# Nanobody mutations against COX assembly mitochondrial protein

Target, COX assembly mitochondrial protein from Triticeae: MHPHLTLHRHPMCAEIIEEFQKCHVDHPIKKFFGECTDLKIKLDRCFRQEKAVKRKANFEESKKFKERLQAYKKEMAEKENES

Starting nanobody, numbered sequentially like the target: QVQLVESGGGLVQAGGSLRLSCAVSGRIFLPFYLGWFRQAPGKEREFVATIVAATGRPLYADSVKGRFTISRDTAKNMVFLQMNSLKIEDTALYYCAVEAIVYLDDDDDAEVGIYWGQGTQVTVSS

In silico complex, binder last:
């Protein structure tokens, strides 16, 4: 098991992932009788929050890229008109 | 998306052996549980065997201890169930199951879930 590398990909949810993993170690059969369900719900919620943060960051990066591309296109059009 | 495909079922005489295979495909980030369940007609689905992914520890239902062996090939993403000394009572549809964190698509959005195969029929005759 390499928990440090795994948890670095999901730092926001790392503690819940570790708790869920420990629950499976401690209660491998009883998980089918609802023992780990509360932790699964928390983890689902955490991943939804992680997705929202990632989506917002990607939107802002895409917006910055489009702004730079439009500035470049405007610069190239102005150079052509100066000829 | 995660898919589980069981194989190796069939008709066998009591006292015989079968080896079930489960091919697990998809983008699994962190497995927690890999196991086998079975369901006979008119009965509830019951636990057969599991491997706890974090420790590799196998666990068995009392009814199959000493006769069945669960194993895993992590590199090939496969789970196996060696069934020896089969009894008529072992007749059932056998399901592979995995509980894991998976990635849903190319965006690497994570989900935690339990994933089941379609099942493979094991029929033990006298």
């Amino acid at each position: 098991m390499h928990p440090h590398l795994t948890l670095h990909r999901h730092p926001m949810c790392a503690e819940i992932i570790e708790e869920f993993q420990k629950c499976h170690v401690d209660h491998p059969i009883k998980k089918f009788f609802g023992e780990c369900t509360d932790l699964k719900i928390k983890l689902d919620r955490c991943f939804r929050q992680e997705k929202a943060v990632k989506r917002k960051a990607n939107f802002e990066e895409s917006k910055k890229f489009k702004e730079r591309l439009q500035a470049y296109k405007k610069e190239m059009a102005e150079k052509e008109n100066e000829s | 998306q995660v898919q589980l495909v069981e194989s190796g079922g069939g008709l066998v005489q009591a006292g015989g052996s079968l080896r079930l295979s489960c091919a697990v495909s998809g983008r699994i980030f962190l497995p927690f549980y890999l196991g086998w369940f079975r369901q006979a007609p008119g009965k509830e689905r019951e636990f057969v065997a599991t491997i706890v992914a974090a420790t590799g520890r196998p666990l068995y239902a009392d009814s199959v201890k000493g006769r069945f062996t669960i194993s895993r090939d992590t590199a090939k993403n496969m789970v196996f169930l060696q069934m020896n000394s089969l009894k008529i009572e072992d007749t059932a549809l056998y399901y592979c199951a995995v509980e894991a964190i998976v990635y849903l698509d190319d965006d690497d959005d994570a989900e935690v879930g339990i994933y089941w195969g379609q099942g493979t029929q094991v029929t033990v005759s006298s």

All structures and binding outcomes here are computer predictions rather than measurements.

## Trial 1: F29Y + V52F + G113H

The binder's F29 (CDR1) rests on target T6 and H10, its V52 (CDR2) lies against target V25, and its G113 (CDR3) grazes target K40. In the mutant, predicted binding is greatly diminished, and the starting design remains the incumbent. No reliable pose emerges. All three residues grow, so crowding is plausible, though we cannot say where.

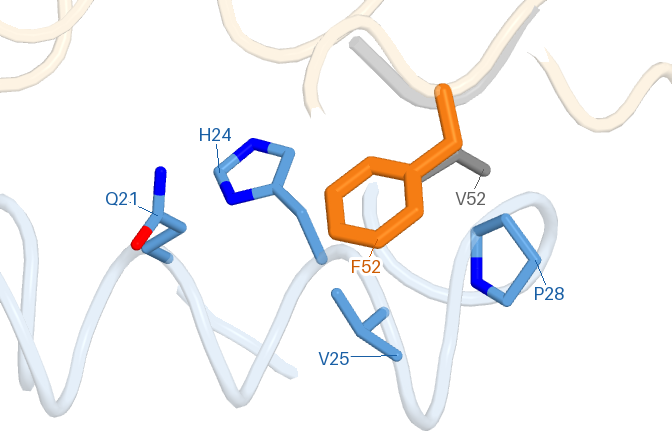
V52F, laid onto the incumbent's pose near target Q21, H24, V25 and P28, with the old side chain gray, the new one orange and target residues blue. Here and below, any dashes link polar atoms that lie close in one sampled model; the description keeps to bonds found in a majority of the models.

## Trial 2: I101S + A110S

In CDR3, I101 sits against target I17, L43 and F47, and A110 also touches target F47. The variant's predicted grip is looser than before, so it is dropped. Its placement is uncertain, but small polar serines probably cover this hydrophobic patch poorly.

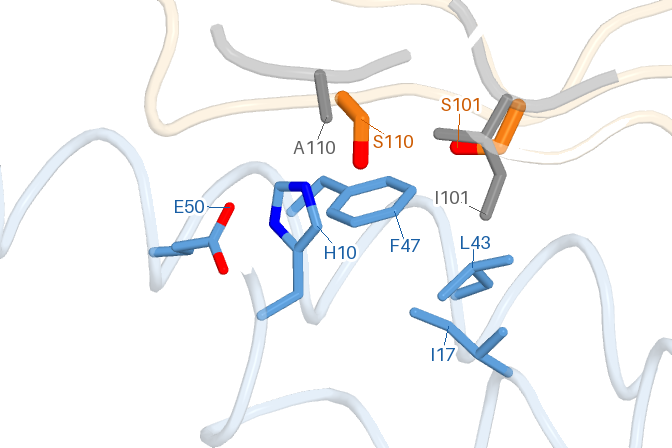
I101S + A110S, laid onto the incumbent's pose near target I17, L43 and F47.

## Trial 3: L30P + F32L

In CDR1, L30 only brushes target I17 and Q21, while the binder's F32 lies across target F20, Q21 and H24. This pair badly impairs predicted binding and is discarded. There is no dependable pose to inspect. Proline may distort the loop, and leucine lacks the flat face of an aromatic ring.

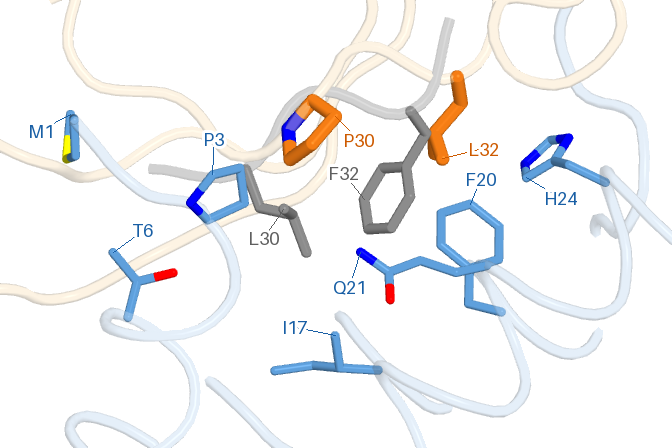
L30P + F32L, with target I17, F20, Q21 and H24.

## Trial 4: F32M + E99W

The binder's F32 changes alongside E99 (CDR3), which touches target F20 and hydrogen-bonds to target H24. Swapping these in is expected to leave a much weaker binder, so the incumbent stays. The model cannot place the variant with confidence. Losing the ring at 32 could be responsible, as could replacing a hydrogen-bonding carboxylate with bulky tryptophan.

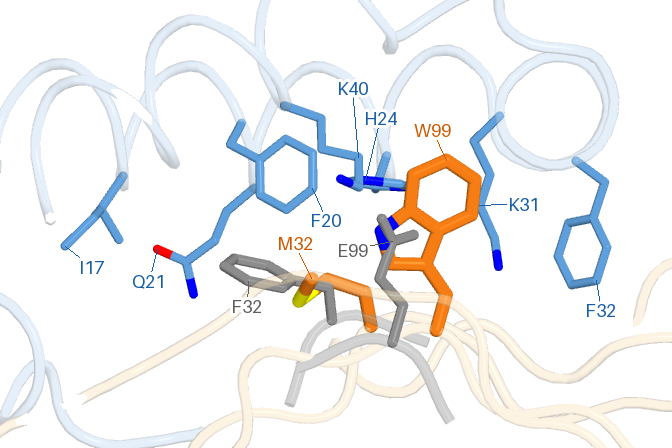
F32M + E99W, with target F20, Q21, H24 and K40.

## Trial 5: E99D + A110P

Both sites are in CDR3, where E99 meets target F20 and H24 and A110 meets target F47. Predicted binding is roughly preserved, which is not enough to displace the incumbent.

The shorter D99 keeps the hydrogen bond to target H24 but no longer reaches F20. P110 touches target H10 as well as F47, and the binder's D107 gains a salt bridge with target R55. Gains and losses may simply cancel.

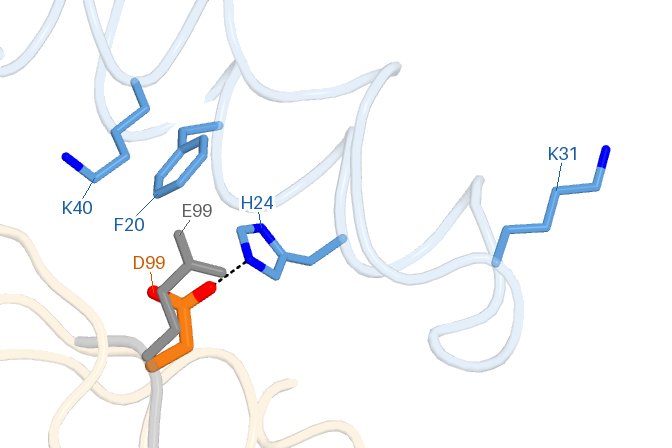
E99D, with target F20, H24, K31 and K40.

## Trial 6: L30V + Y103F + D107E

L30 lightly touches target I17 and Q21. In CDR3, Y103 both leans on and hydrogen-bonds to target H10, while D107 has no stable partner. The computed grip is far looser, and the variant is rejected without a trustworthy pose. Removing the hydroxyl of Y103 is a natural suspect, although the other mutations cannot be cleared.

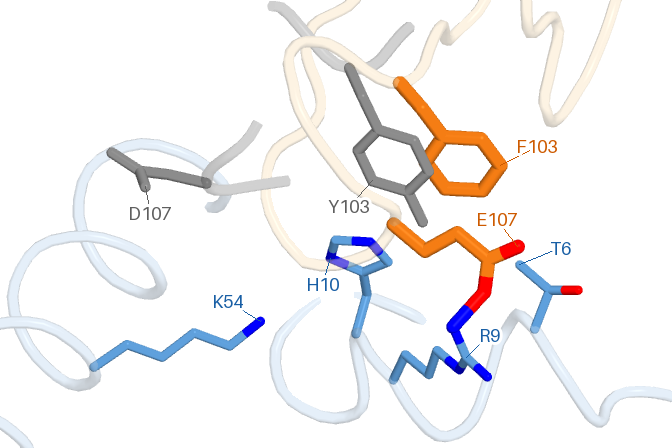
Y103F + D107E, with target T6, R9, H10 and K54.

## Trial 7: D109G + I114V

In CDR3, D109 lies against target K51, and I114 skims target K40. Together these mutations impair predicted binding, and neither is kept.

G109 has no lasting target contact, while V114 now touches target F33. The likely cost is losing an acidic side chain beside a lysine, and glycine may also make the loop floppier.

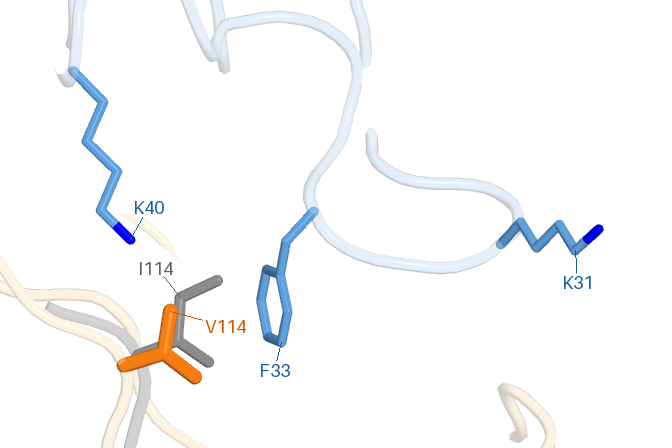
I114V, with target K31, F33 and K40.

## Trial 8: F29T + V52Y

The binder's F29 covers target T6 and H10, and its V52 abuts target V25. Swapping in threonine and tyrosine gives a far weaker binder in the model, so the incumbent holds. No convincing complex forms. Threonine offers less surface than a ring, and, as in trial 1, an aromatic residue at 52 may be too large.

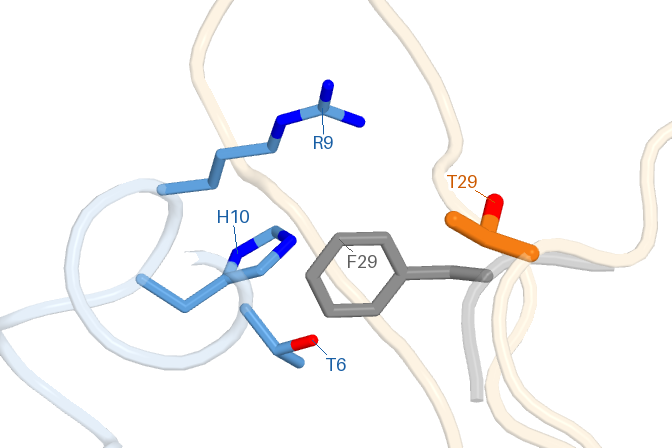
F29T, laid onto the incumbent's pose near target T6, R9 and H10.

## Trial 9: V52L + V112Y

V52 contacts target V25, while V112 (CDR3) nestles among target F20, L43 and F47. Predicted binding is sharply diminished, and the mutant is set aside. Its pose is unresolved. Both valines may occupy snug spaces that cannot take a longer side chain.

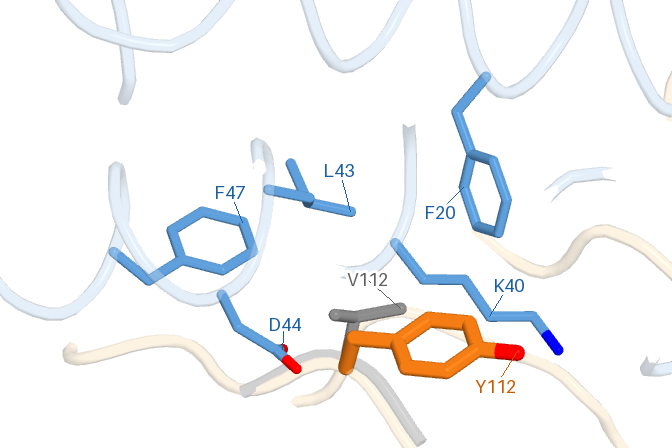
V112Y, with target F20, K40, L43, D44 and F47.

## Trial 10: I101Y + Y103R + G113T

Within CDR3, I101 covers target I17, L43 and F47, Y103 engages target H10, and G113 just reaches target K40. The predicted grip is much looser, leaving the incumbent in place. With no credible pose, we can only suggest that tyrosine overfills the hydrophobic site or that arginine is repelled by nearby target R9.

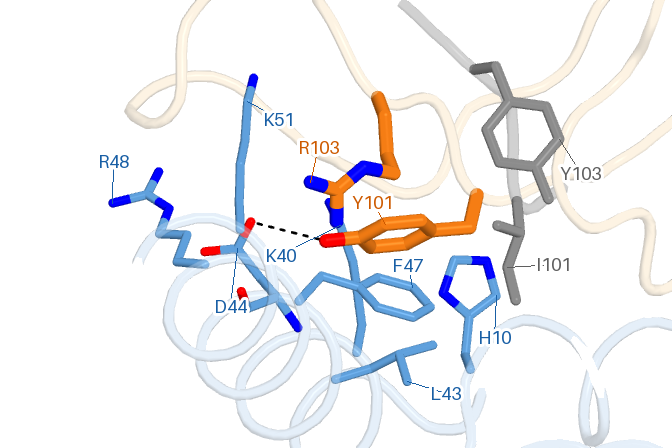
I101Y + Y103R, with target H10, L43, D44 and F47.

## Trial 11: F32D + D108Y

The binder's F32 spans target F20, Q21 and H24, whereas D108 (CDR3) barely meets target K54. This combination severely impairs computed binding and is not retained. Again the placement is unreliable. Burying a charge against target F20 is probably costly, and every variant so far that lacks a ring at 32 has fared badly.

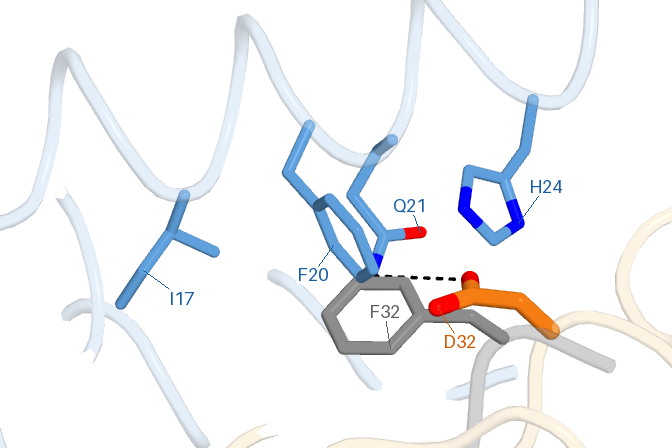
F32D, with target I17, F20, Q21 and H24.

## Trial 12: L59I + D109G

L59 (CDR2) rests on target P28, and D109 on target K51. Swapping in this pair is predicted to leave a weaker binder, so it goes no further. No firm pose is available. D109G also accompanies the decline in trial 7, which casts suspicion on it without clearing L59I.

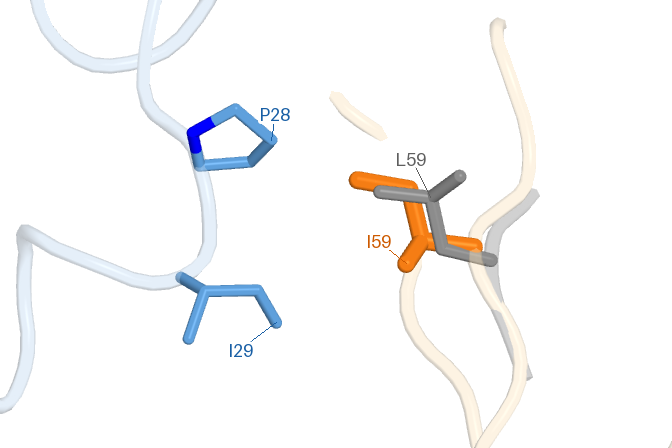
L59I, with target P28 and I29.

## Trial 13: Y33L + I101Y + D109A

The binder's Y33 (CDR1) touches target F32, its I101 touches target I17, L43 and F47, and its D109 touches target K51. Predicted binding is heavily diminished, and the incumbent survives. The model finds no settled arrangement. The mutant repeats I101Y and the loss of the acid at 109, and it also removes a ring at 33, so several causes are possible.

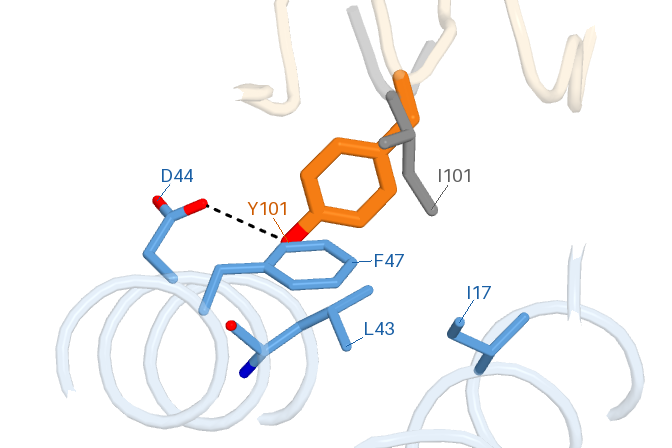
I101Y, with target I17, L43, D44 and F47.

## Trial 14: F29Y + F32Y + E111Y

The binder's F29 lies on target T6 and H10, and its F32 on target F20, Q21 and H24. E111 (CDR3) grazes target F47. The predicted grip is tighter than before, and this variant becomes the incumbent.

Y29 hydrogen-bonds to the backbone of target T6 and L7 and extends its packing to R9. Y32 keeps its packing and adds a hydrogen bond to the backbone of target I17, while Y111 only skims target F47 and K51. Elsewhere, the binder's E99 gains a salt bridge with target K40, and its V112 reaches target D44.

Tyrosine probably suits CDR1 because it retains the ring while adding a hydrogen-bond donor. The presence of F29Y here suggests that trial 1 suffers from its other mutations.

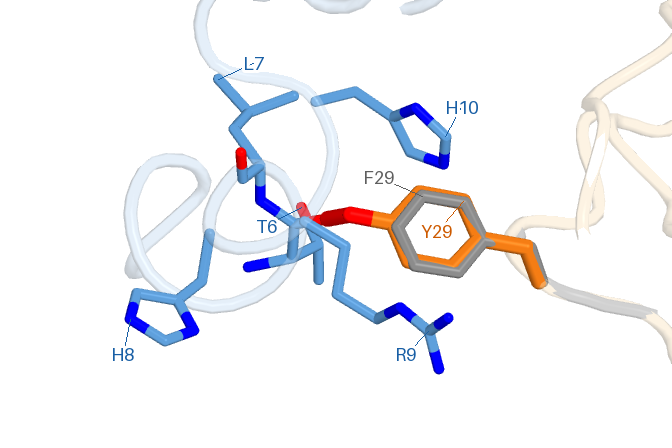
F29Y, with target T6, L7, H8, R9 and H10.

## Trial 15: L30R + I114T

In the new incumbent, L30 still only brushes target I17 and Q21, and I114 lies against target F33. The pair improves predicted binding and is carried forward.

R30 forms a salt bridge with target E18 and a hydrogen bond to Q21, and T114 hydrogen-bonds to target K40. Both mutations put polar groups near polar partners, which likely explains the gain. The binder's Y29 loses its contacts with target T6 and L7, so those appear dispensable.

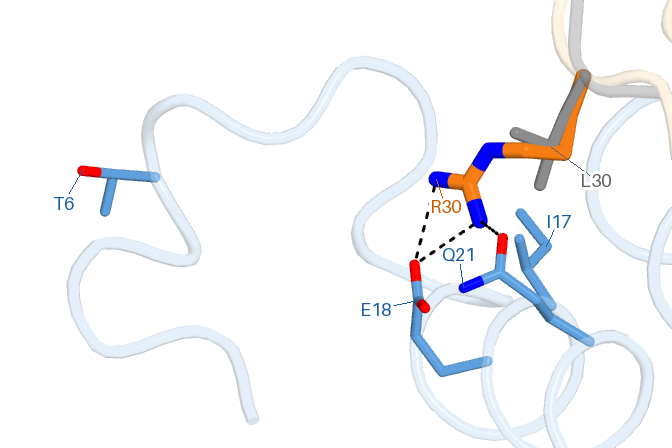
L30R, with target T6, I17, E18 and Q21.

## Trial 16: Y33W + L59F

The binder's Y33 now rests on target K31, and its L59 on target P28 and I29. Swapping in these residues yields a stronger predicted binder, and both are kept.

W33 spreads across target H24, K31 and F32, while F59 retains target P28 and I29. The binder's T50 also meets target F32. Broader aromatic coverage apparently outweighs losing the salt bridge from binder D109 to target K51 and the contact between binder V112 and target F20.

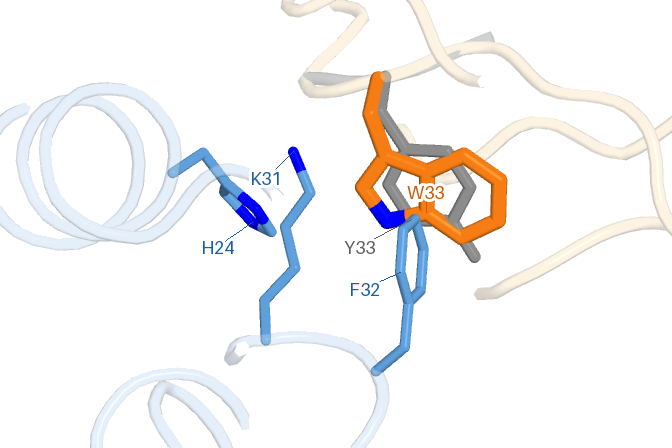
Y33W, with target H24, K31 and F32.

## The final design

The overall best carries F29Y + L30R + F32Y + Y33W + L59F + E111Y + I114T. It has a confidently modelled interface and far better predicted binding than the start.

Final sequence: QVQLVESGGGLVQAGGSLRLSCAVSGRIYRPYWLGWFRQAPGKEREFVATIVAATGRPFYADSVKGRFTISRDTAKNMVFLQMNSLKIEDTALYYCAVEAIVYLDDDDDAYVGTYWGQGTQVTVSS

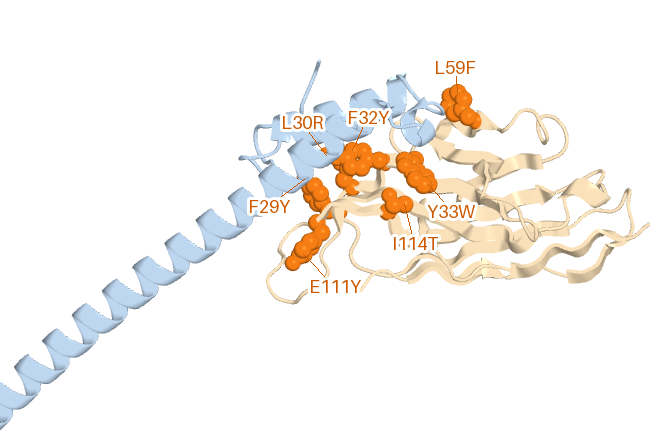
The whole final complex, with the target pale blue, the binder pale orange and the side chains that differ from the start as orange spheres.

## What this target wants

Because the mutations come in groups, each preference is an inference. The predictions favor aromatic binder residues over much of the interface: tyrosine at 29 and 103 against target R9 and H10, tyrosine at 32 against target F20, Q21 and H24, tryptophan at 33 against target H24, K31 and F32, and phenylalanine at 59 against target P28 and I29. They favor aliphatic residues elsewhere, with binder I101 and V112 on target L43 and F47, and binder V52 on target V25.

Polar contacts complete the fit. Binder R30 pairs with target E18, an acid at binder position 99 with target H24, and binder E99 and T114 with target K40. The binder's D107, D108 and D109 face target R9, K51, K54 and R55.

The predictions argue against removing the rings at binder positions 29, 32 or 33, enlarging 52, 112 or 113, replacing I101 with serine or tyrosine, altering Y103, or giving up the acid at 109.